# Mutating a minibinder against a DUF5615 protein

The target is a bacterial DUF5615 domain-containing protein.

Target sequence: MKVLLDETIPEGLAERMSGFNVLVARRMGMVGKSQGAVLREVEDSAFDVVVTADRRMKFPGGNLYPRYGIVVLDILPATEEGYLEQMDRIRSAILGAKPGVVNTVRWPR

Starting minibinder: SRFERIRERLEAAIRRYIRERGLGVTEEEQKRVLREFLRENPDISPEDIDELKTARFFLFSRARRELREELAAQ

Co-folded model of the target and the binder:
Amino acid sequence: MKVLLDETIPEGLAERMSGFNVLVARRMGMVGKSQGAVLREVEDSAFDVVVTADRRMKFPGGNLYPRYGIVVLDILPATEEGYLEQMDRIRSAILGAKPGVVNTVRWPR
Amino acid sequence: SRFERIRERLEAAIRRYIRERGLGVTEEEQKRVLREFLRENPDISPEDIDELKTARFFLFSRARRELREELAAQ
């Protein structure tokens, strides 16, 4: 499963995501690109899942059949440490990701 | 950063390969290009090697798209 952690996700999270092929947008020269440019690259490069902390991320309007899923992290605190405490929830959301579906991981609520 | 500089060098090698080979690069060709790059750059850390291996599919996809766009602009 090919996973992109977008620029909103701390780089260190990737080191705790064994079992996935994880790339970090911050290390791949993708910082500062528009959301549309990032999602086009996700589609074109055959990623299965993009993970973001941007609760407003949505599939581009012109893409009726996306080949990837979106996992939104709505977790507090929104830090590497806060995410690590919820890693089981995050891993489950990635494993359950489906093409064209936005899954939000919410914690504590 | 160190990894980003290494990644840029690999991407330059990939761009050169795709210009000569064309857009139809197979997965086995991608693995061979990476293997030769690592042989030519023996000082790359194991951690960076692993990240480059994981990134291979993406780096080739990006280079292919860039060449396609370049050709379309001519």

All structures and binding outcomes here come from computational prediction, not from measurement.

## Helix 3 and its neighbours on helix 1

E47A, in the binder's helix 3, has a strongly negative predicted effect. Neither side chain keeps a lasting hold on the target, though binder A55 loses contact with target L23. The contacts do not explain so large a drop.

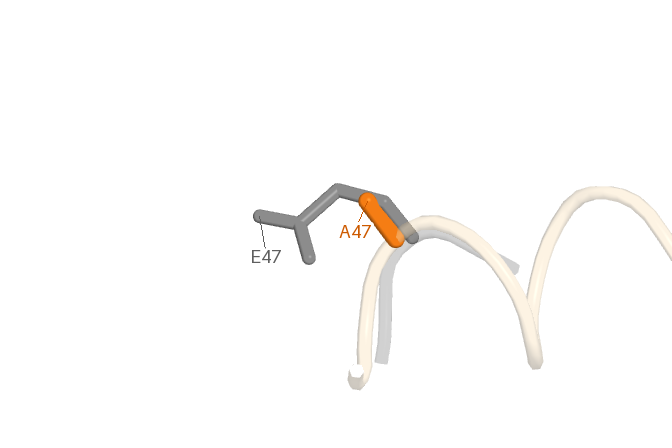
Binder E47A, with no target residue near enough to draw; close-ups show old side chains in gray, new ones in orange and target residues in blue. Dashes in these pictures mark polar contacts in a single prediction; the text counts only contacts that most of the models share.

For F3E/F57Q, the predicted effect is also strongly negative, and the binder can no longer be placed reliably. In the start, F3 of helix 1 rests against target R27 and M28, while F57 of helix 3 covers target K2, L23, S45 and F47. Either polar replacement could forfeit useful nonpolar contact.

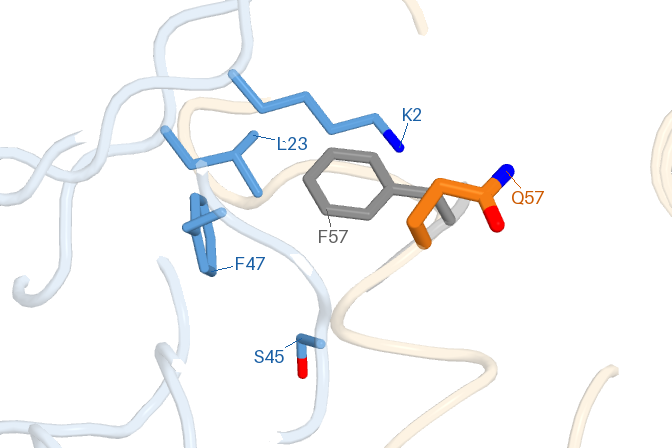
F57Q overlaid on the earlier pose, beside target K2, L23, S45 and F47.

A55Y/R65K gives a strongly negative prediction and an uncertain binding position. Binder A55 sits against target L23 and M28, where tyrosine may not fit. Further along helix 3, R65 forms salt bridges with target E41 and D44, and lysine keeps the charge but not arginine's broad hydrogen-bonding tip. The two effects cannot be separated.

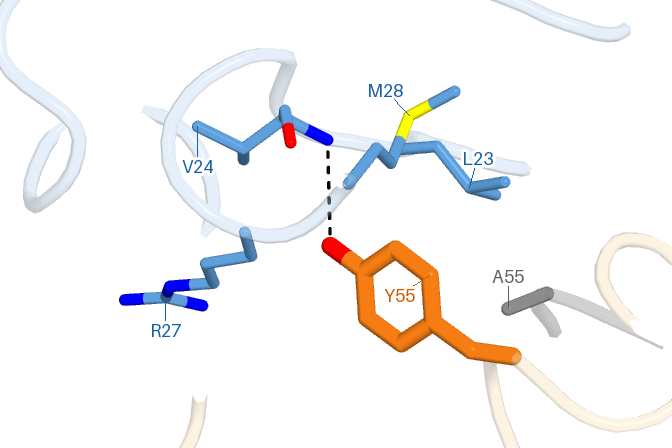
A55Y beside target L23, V24, R27 and M28.

The predicted effect of R7E/R65Q is strongly negative, again without a dependable complex. Binder R7, in helix 1, lies against target M28 and hydrogen-bonds to the backbone of target R27. Glutamate cannot donate that bond, and glutamine cannot replace R65's salt bridges, so either may matter.

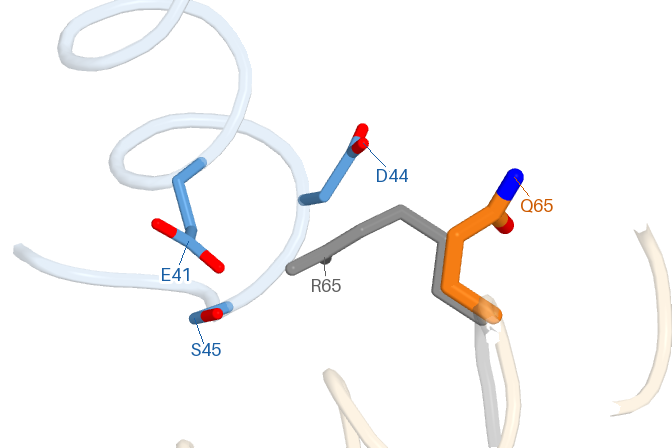
R65Q overlaid on the earlier pose, near target E41, D44 and S45.

I49Q has a positive predicted effect and becomes the running best. This helix 3 position makes no consistent target contact before or after, and binder S61 actually loses its hydrogen bonds to target D44 and S45. The interface offers no explanation for the gain.

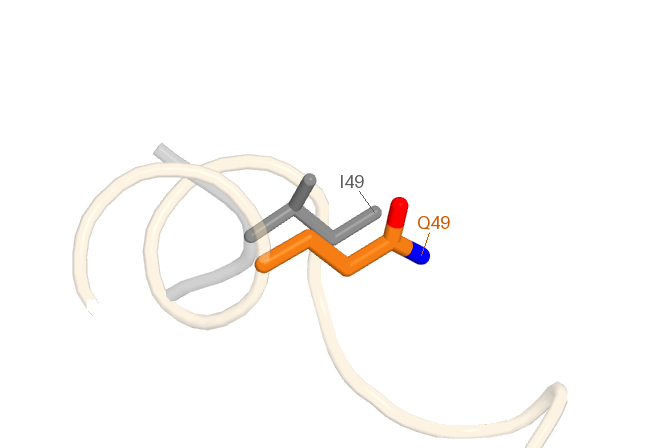
Binder I49Q, with no target residue close enough to show.

## Facing the target's strands and R27

Against the new running best, T54I/S61N comes out negative in the prediction. Both positions are in helix 3. Isoleucine keeps threonine's contacts with target strand residues N21 and L23, while asparagine stays against target S45 and adds a hydrogen bond to its backbone. The contacts alone would not suggest a loss.

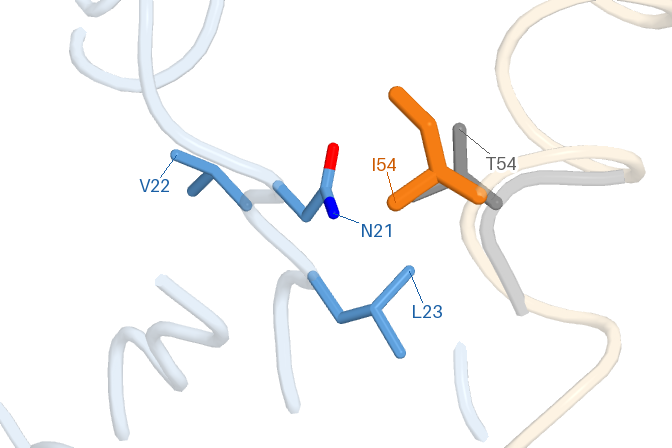
T54I beside target N21, V22 and L23.

F57E has a negative predicted effect. The binder's ring lies across target K2, L23, A46 and F47, whereas glutamate makes only a salt bridge with K2. A charge pair appears to be a poor exchange for covering this largely nonpolar patch.

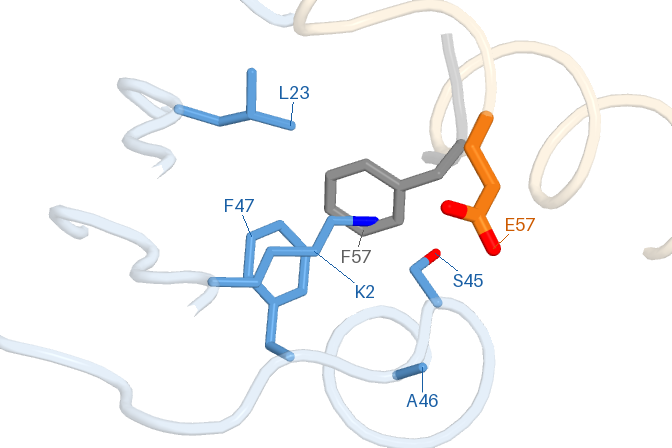
F57E among target K2, L23, S45, A46 and F47.

With F3W/E51W, the predicted effect is negative. Binder W3 keeps target R27 but leaves M28, and W51, in helix 3, trades the salt bridge with R27 for contact with M28. Binder L59 also reaches M28, but A55 loses it along with L23, and R65 approaches the target's similarly charged K33. The bulky rings may be displacing a close fit.

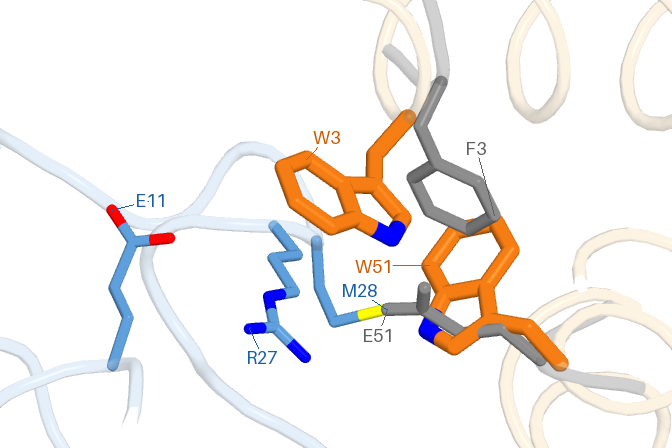
F3W/E51W near target E11, R27 and M28.

S45P, in the binder's loop before helix 3, is predicted to be neutral and is not kept. Neither residue engages the target consistently, and a new contact between binder E4 and target R27 brings no evident benefit.

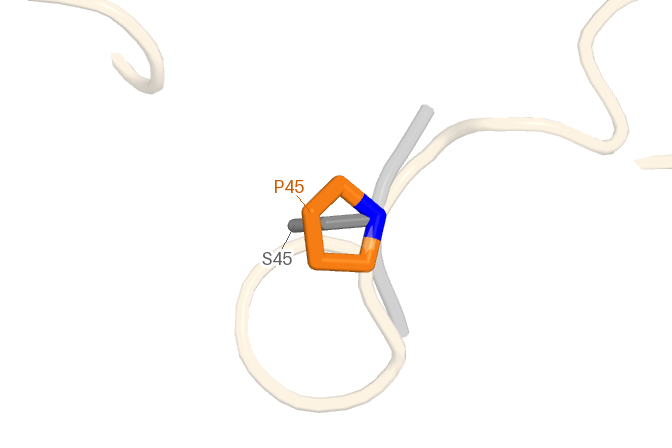
Binder S45P, with no target residue in drawing range.

## The charged edges and the nonpolar centre

The prediction for E51W/R65N is negative. Binder W51 again gives up target R27 for M28, while N65 only grazes target D44 in place of arginine's salt bridges with E41 and D44. Binder F3 also leaves M28, though S61 regains its bond to the D44 backbone. Losing charge pairs at both edges is a plausible cause.

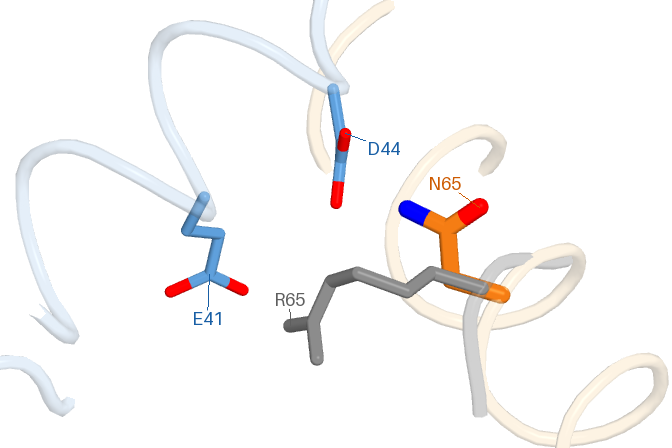
R65N near target E41 and D44.

F58Y/R65L has a strongly negative predicted effect, with no trustworthy placement of the binder. Its F58, midway along helix 3, nestles among target L23, M28, M30, E41 and F47. Tyrosine's hydroxyl may suit this mostly nonpolar pocket poorly, but leucine also removes R65's charge, so the cause is unresolved.

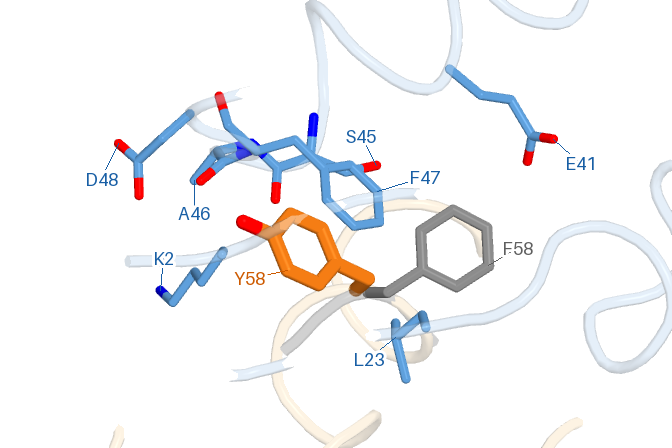
F58Y overlaid on the earlier pose, with target residues including L23, E41, S45 and F47.

For E47A/S61N, the predicted effect is negative. Alanine removes a binder charge near the target's likewise acidic E15, and N61 exchanges contact with target S45 for a bond to the D44 backbone. Binder E51 reaches target M28 and R62 reaches E41, but F57 lifts away from K2, L23 and F47, which may outweigh those gains.

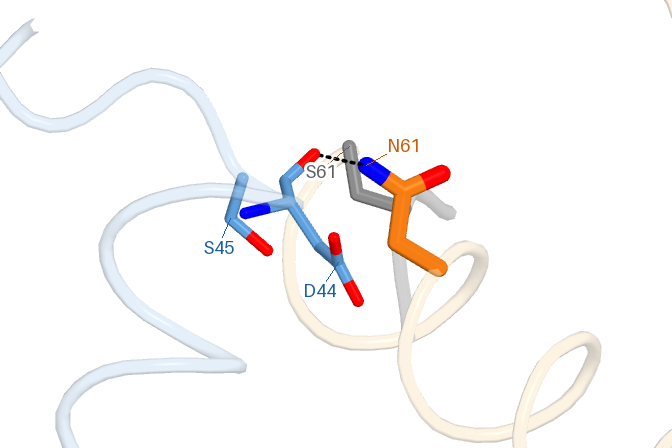
S61N beside target D44 and S45.

F3Y/E51L is strongly negative in the prediction, leaving the complex ill-defined. Binder F3 and E51 both touch target R27, and F3 also touches M28. Leucine cannot form E51's salt bridge, a possible cause, although tyrosine's added hydroxyl could contribute.

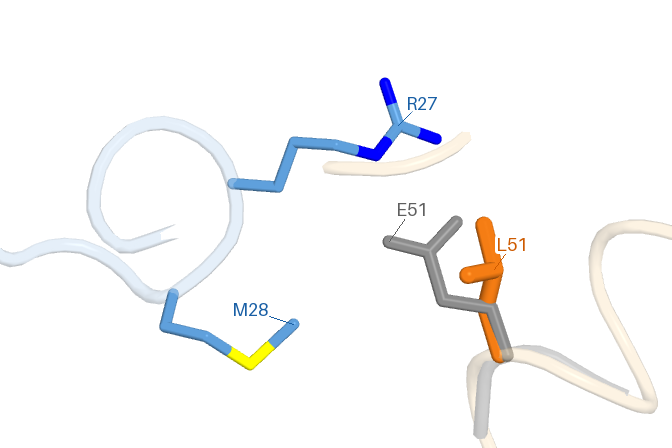
E51L overlaid on the earlier pose, near target R27 and M28.

R16E/F58L has a positive predicted effect and becomes the running best, retaining I49Q. Binder position 16, in helix 1, stays clear of the target, while L58 keeps phenylalanine's partners: target L23, M28, M30, E41 and F47. Binder E51 gains contact with M28 and S61 recovers its bonds to D44 and S45, although R65 draws back from D44. The smaller leucine may let the helix settle closer, but neither mutation can be credited alone.

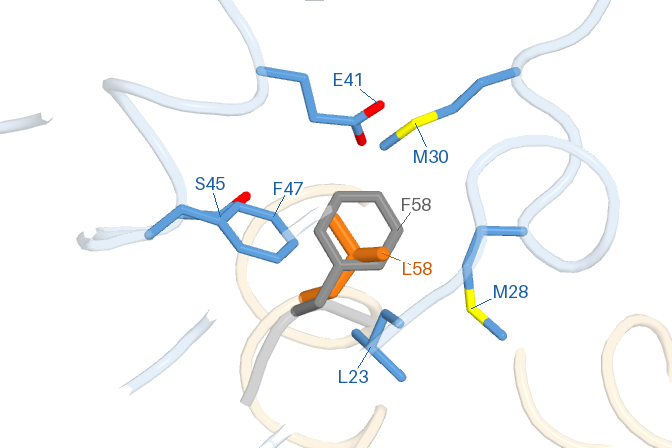
F58L among target L23, M28, M30, E41, S45 and F47.

The predicted effect of L58Q is strongly negative, and the binder's position becomes uncertain. Glutamine is close to leucine in size but would bring a polar amide among target L23, M28, M30 and F47. This single mutation suggests that the pocket needs a nonpolar occupant.

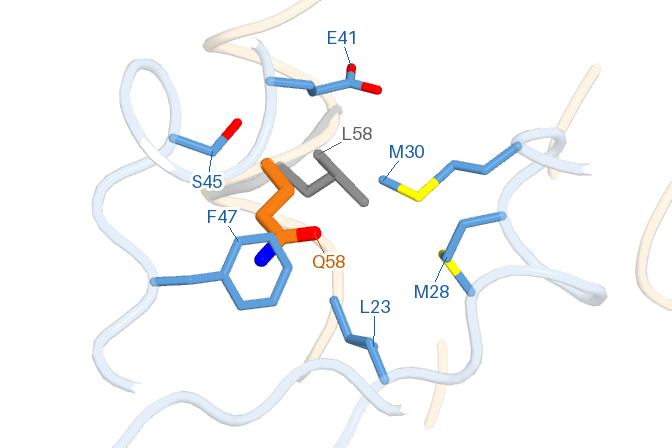
L58Q overlaid on the earlier pose, among target L23, M28, M30, E41, S45 and F47.

S61N alone has a negative predicted effect. Asparagine still touches target S45 but loses serine's hydrogen bonds to that residue and the D44 backbone. The earlier variants carrying N61 fell back even when it formed a bond, so serine's compact size may matter as well.

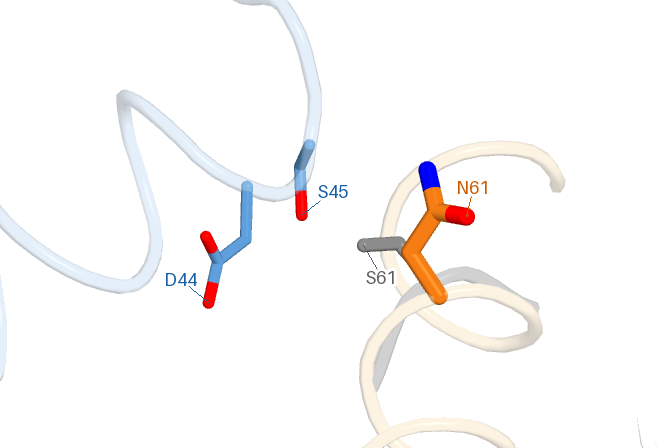
S61N next to target D44 and S45.

E51S/F57L yields a strongly negative prediction and no reliable binding arrangement. In the running best, binder E51 pairs with target R27 and touches M28, while F57 spans K2, L23, S45 and F47. Serine lacks the charge and leucine offers less surface than the ring, and either could be responsible.

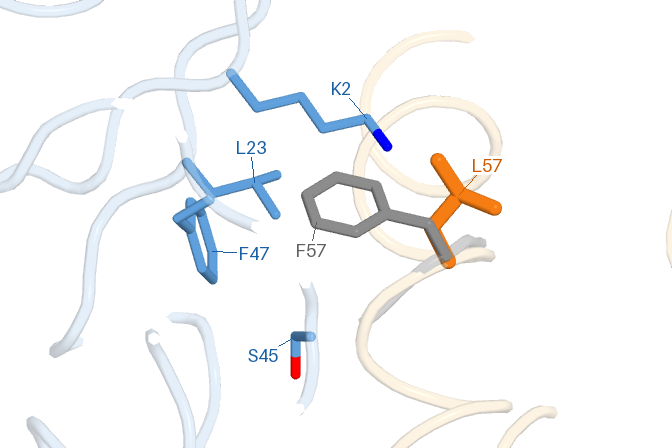
F57L overlaid on the earlier pose, beside target K2, L23, S45 and F47.

## The loop and the start of helix 3

D43S is neutral in its predicted effect, so the running best stands. This binder loop position has no persistent target partner with either side chain.

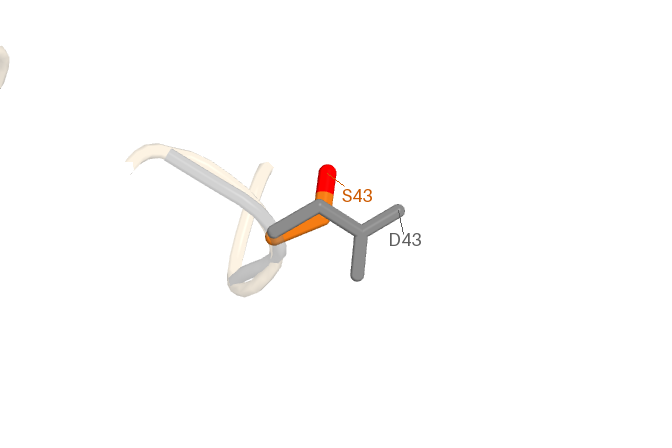
Binder D43S, with no target residue near enough to appear.

For D48Q, the predicted effect is strongly negative. The binder's aspartate only brushes target R27, and glutamine loses even that. Binder R7 gains side-chain contact with R27, while E51 leaves M28. Weaker attraction to R27 may contribute, but these small shifts hardly account for the size of the drop.

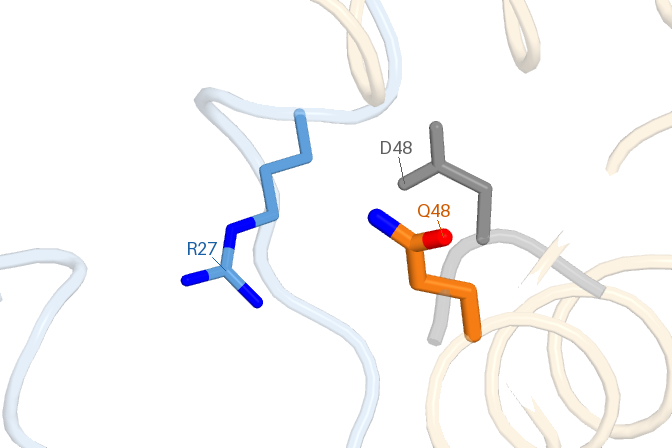
Binder D48Q near target R27.

## What this target wants from a binder

The best design overall carries R16E/I49Q/F58L. Its predicted improvement over the start is large, and its interface is modelled with confidence.

Final sequence: SRFERIRERLEAAIREYIRERGLGVTEEEQKRVLREFLRENPDISPEDQDELKTARFLLFSRARRELREELAAQ

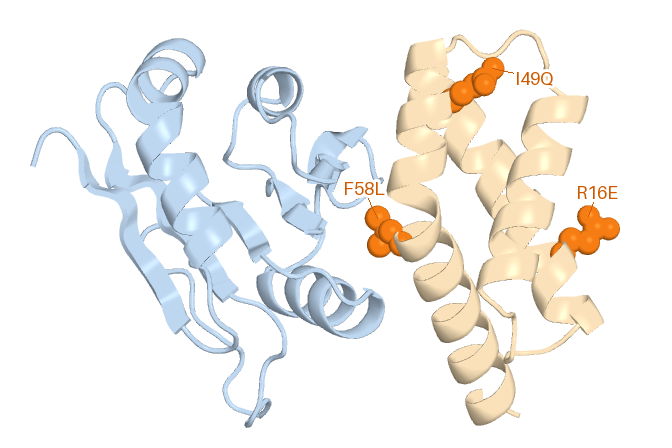
The final complex, with the target in pale blue, the binder in pale orange and side chains that differ from the start as orange spheres.

The predictions favor a helix that lays nonpolar side chains over target L23, M28, M30 and F47. Binder position 58 needs a hydrophobic residue, with leucine in the best design and phenylalanine also accommodated. Position 57 does best with phenylalanine, beside a small A55 and with T54 against the target's strand. Polar replacements at 57 and 58 are best avoided.

Around this centre, the predictions favor matching charges and compact hydrogen-bonding groups. Binder E51 pairs with target R27, while F3 and R7 cover R27 and M28 from helix 1. At the other edge, binder S61 bonds to target D44 and S45 and is preferred to asparagine. Binder R62 bonds to the M28 backbone and joins R65 in pairing with target E41, despite the nearby positive K33. Every variant altering binder position 3, 7, 51, 54, 55 or 65 fared worse, though always with a second mutation, so those individual preferences remain tentative.

Outside the main contacts, the predictions favor keeping the binder's acidic E47 and D48 and placing glutamine at 49, for reasons the contacts leave unclear. Its loop positions 43 and 45 tolerate the mutations tried.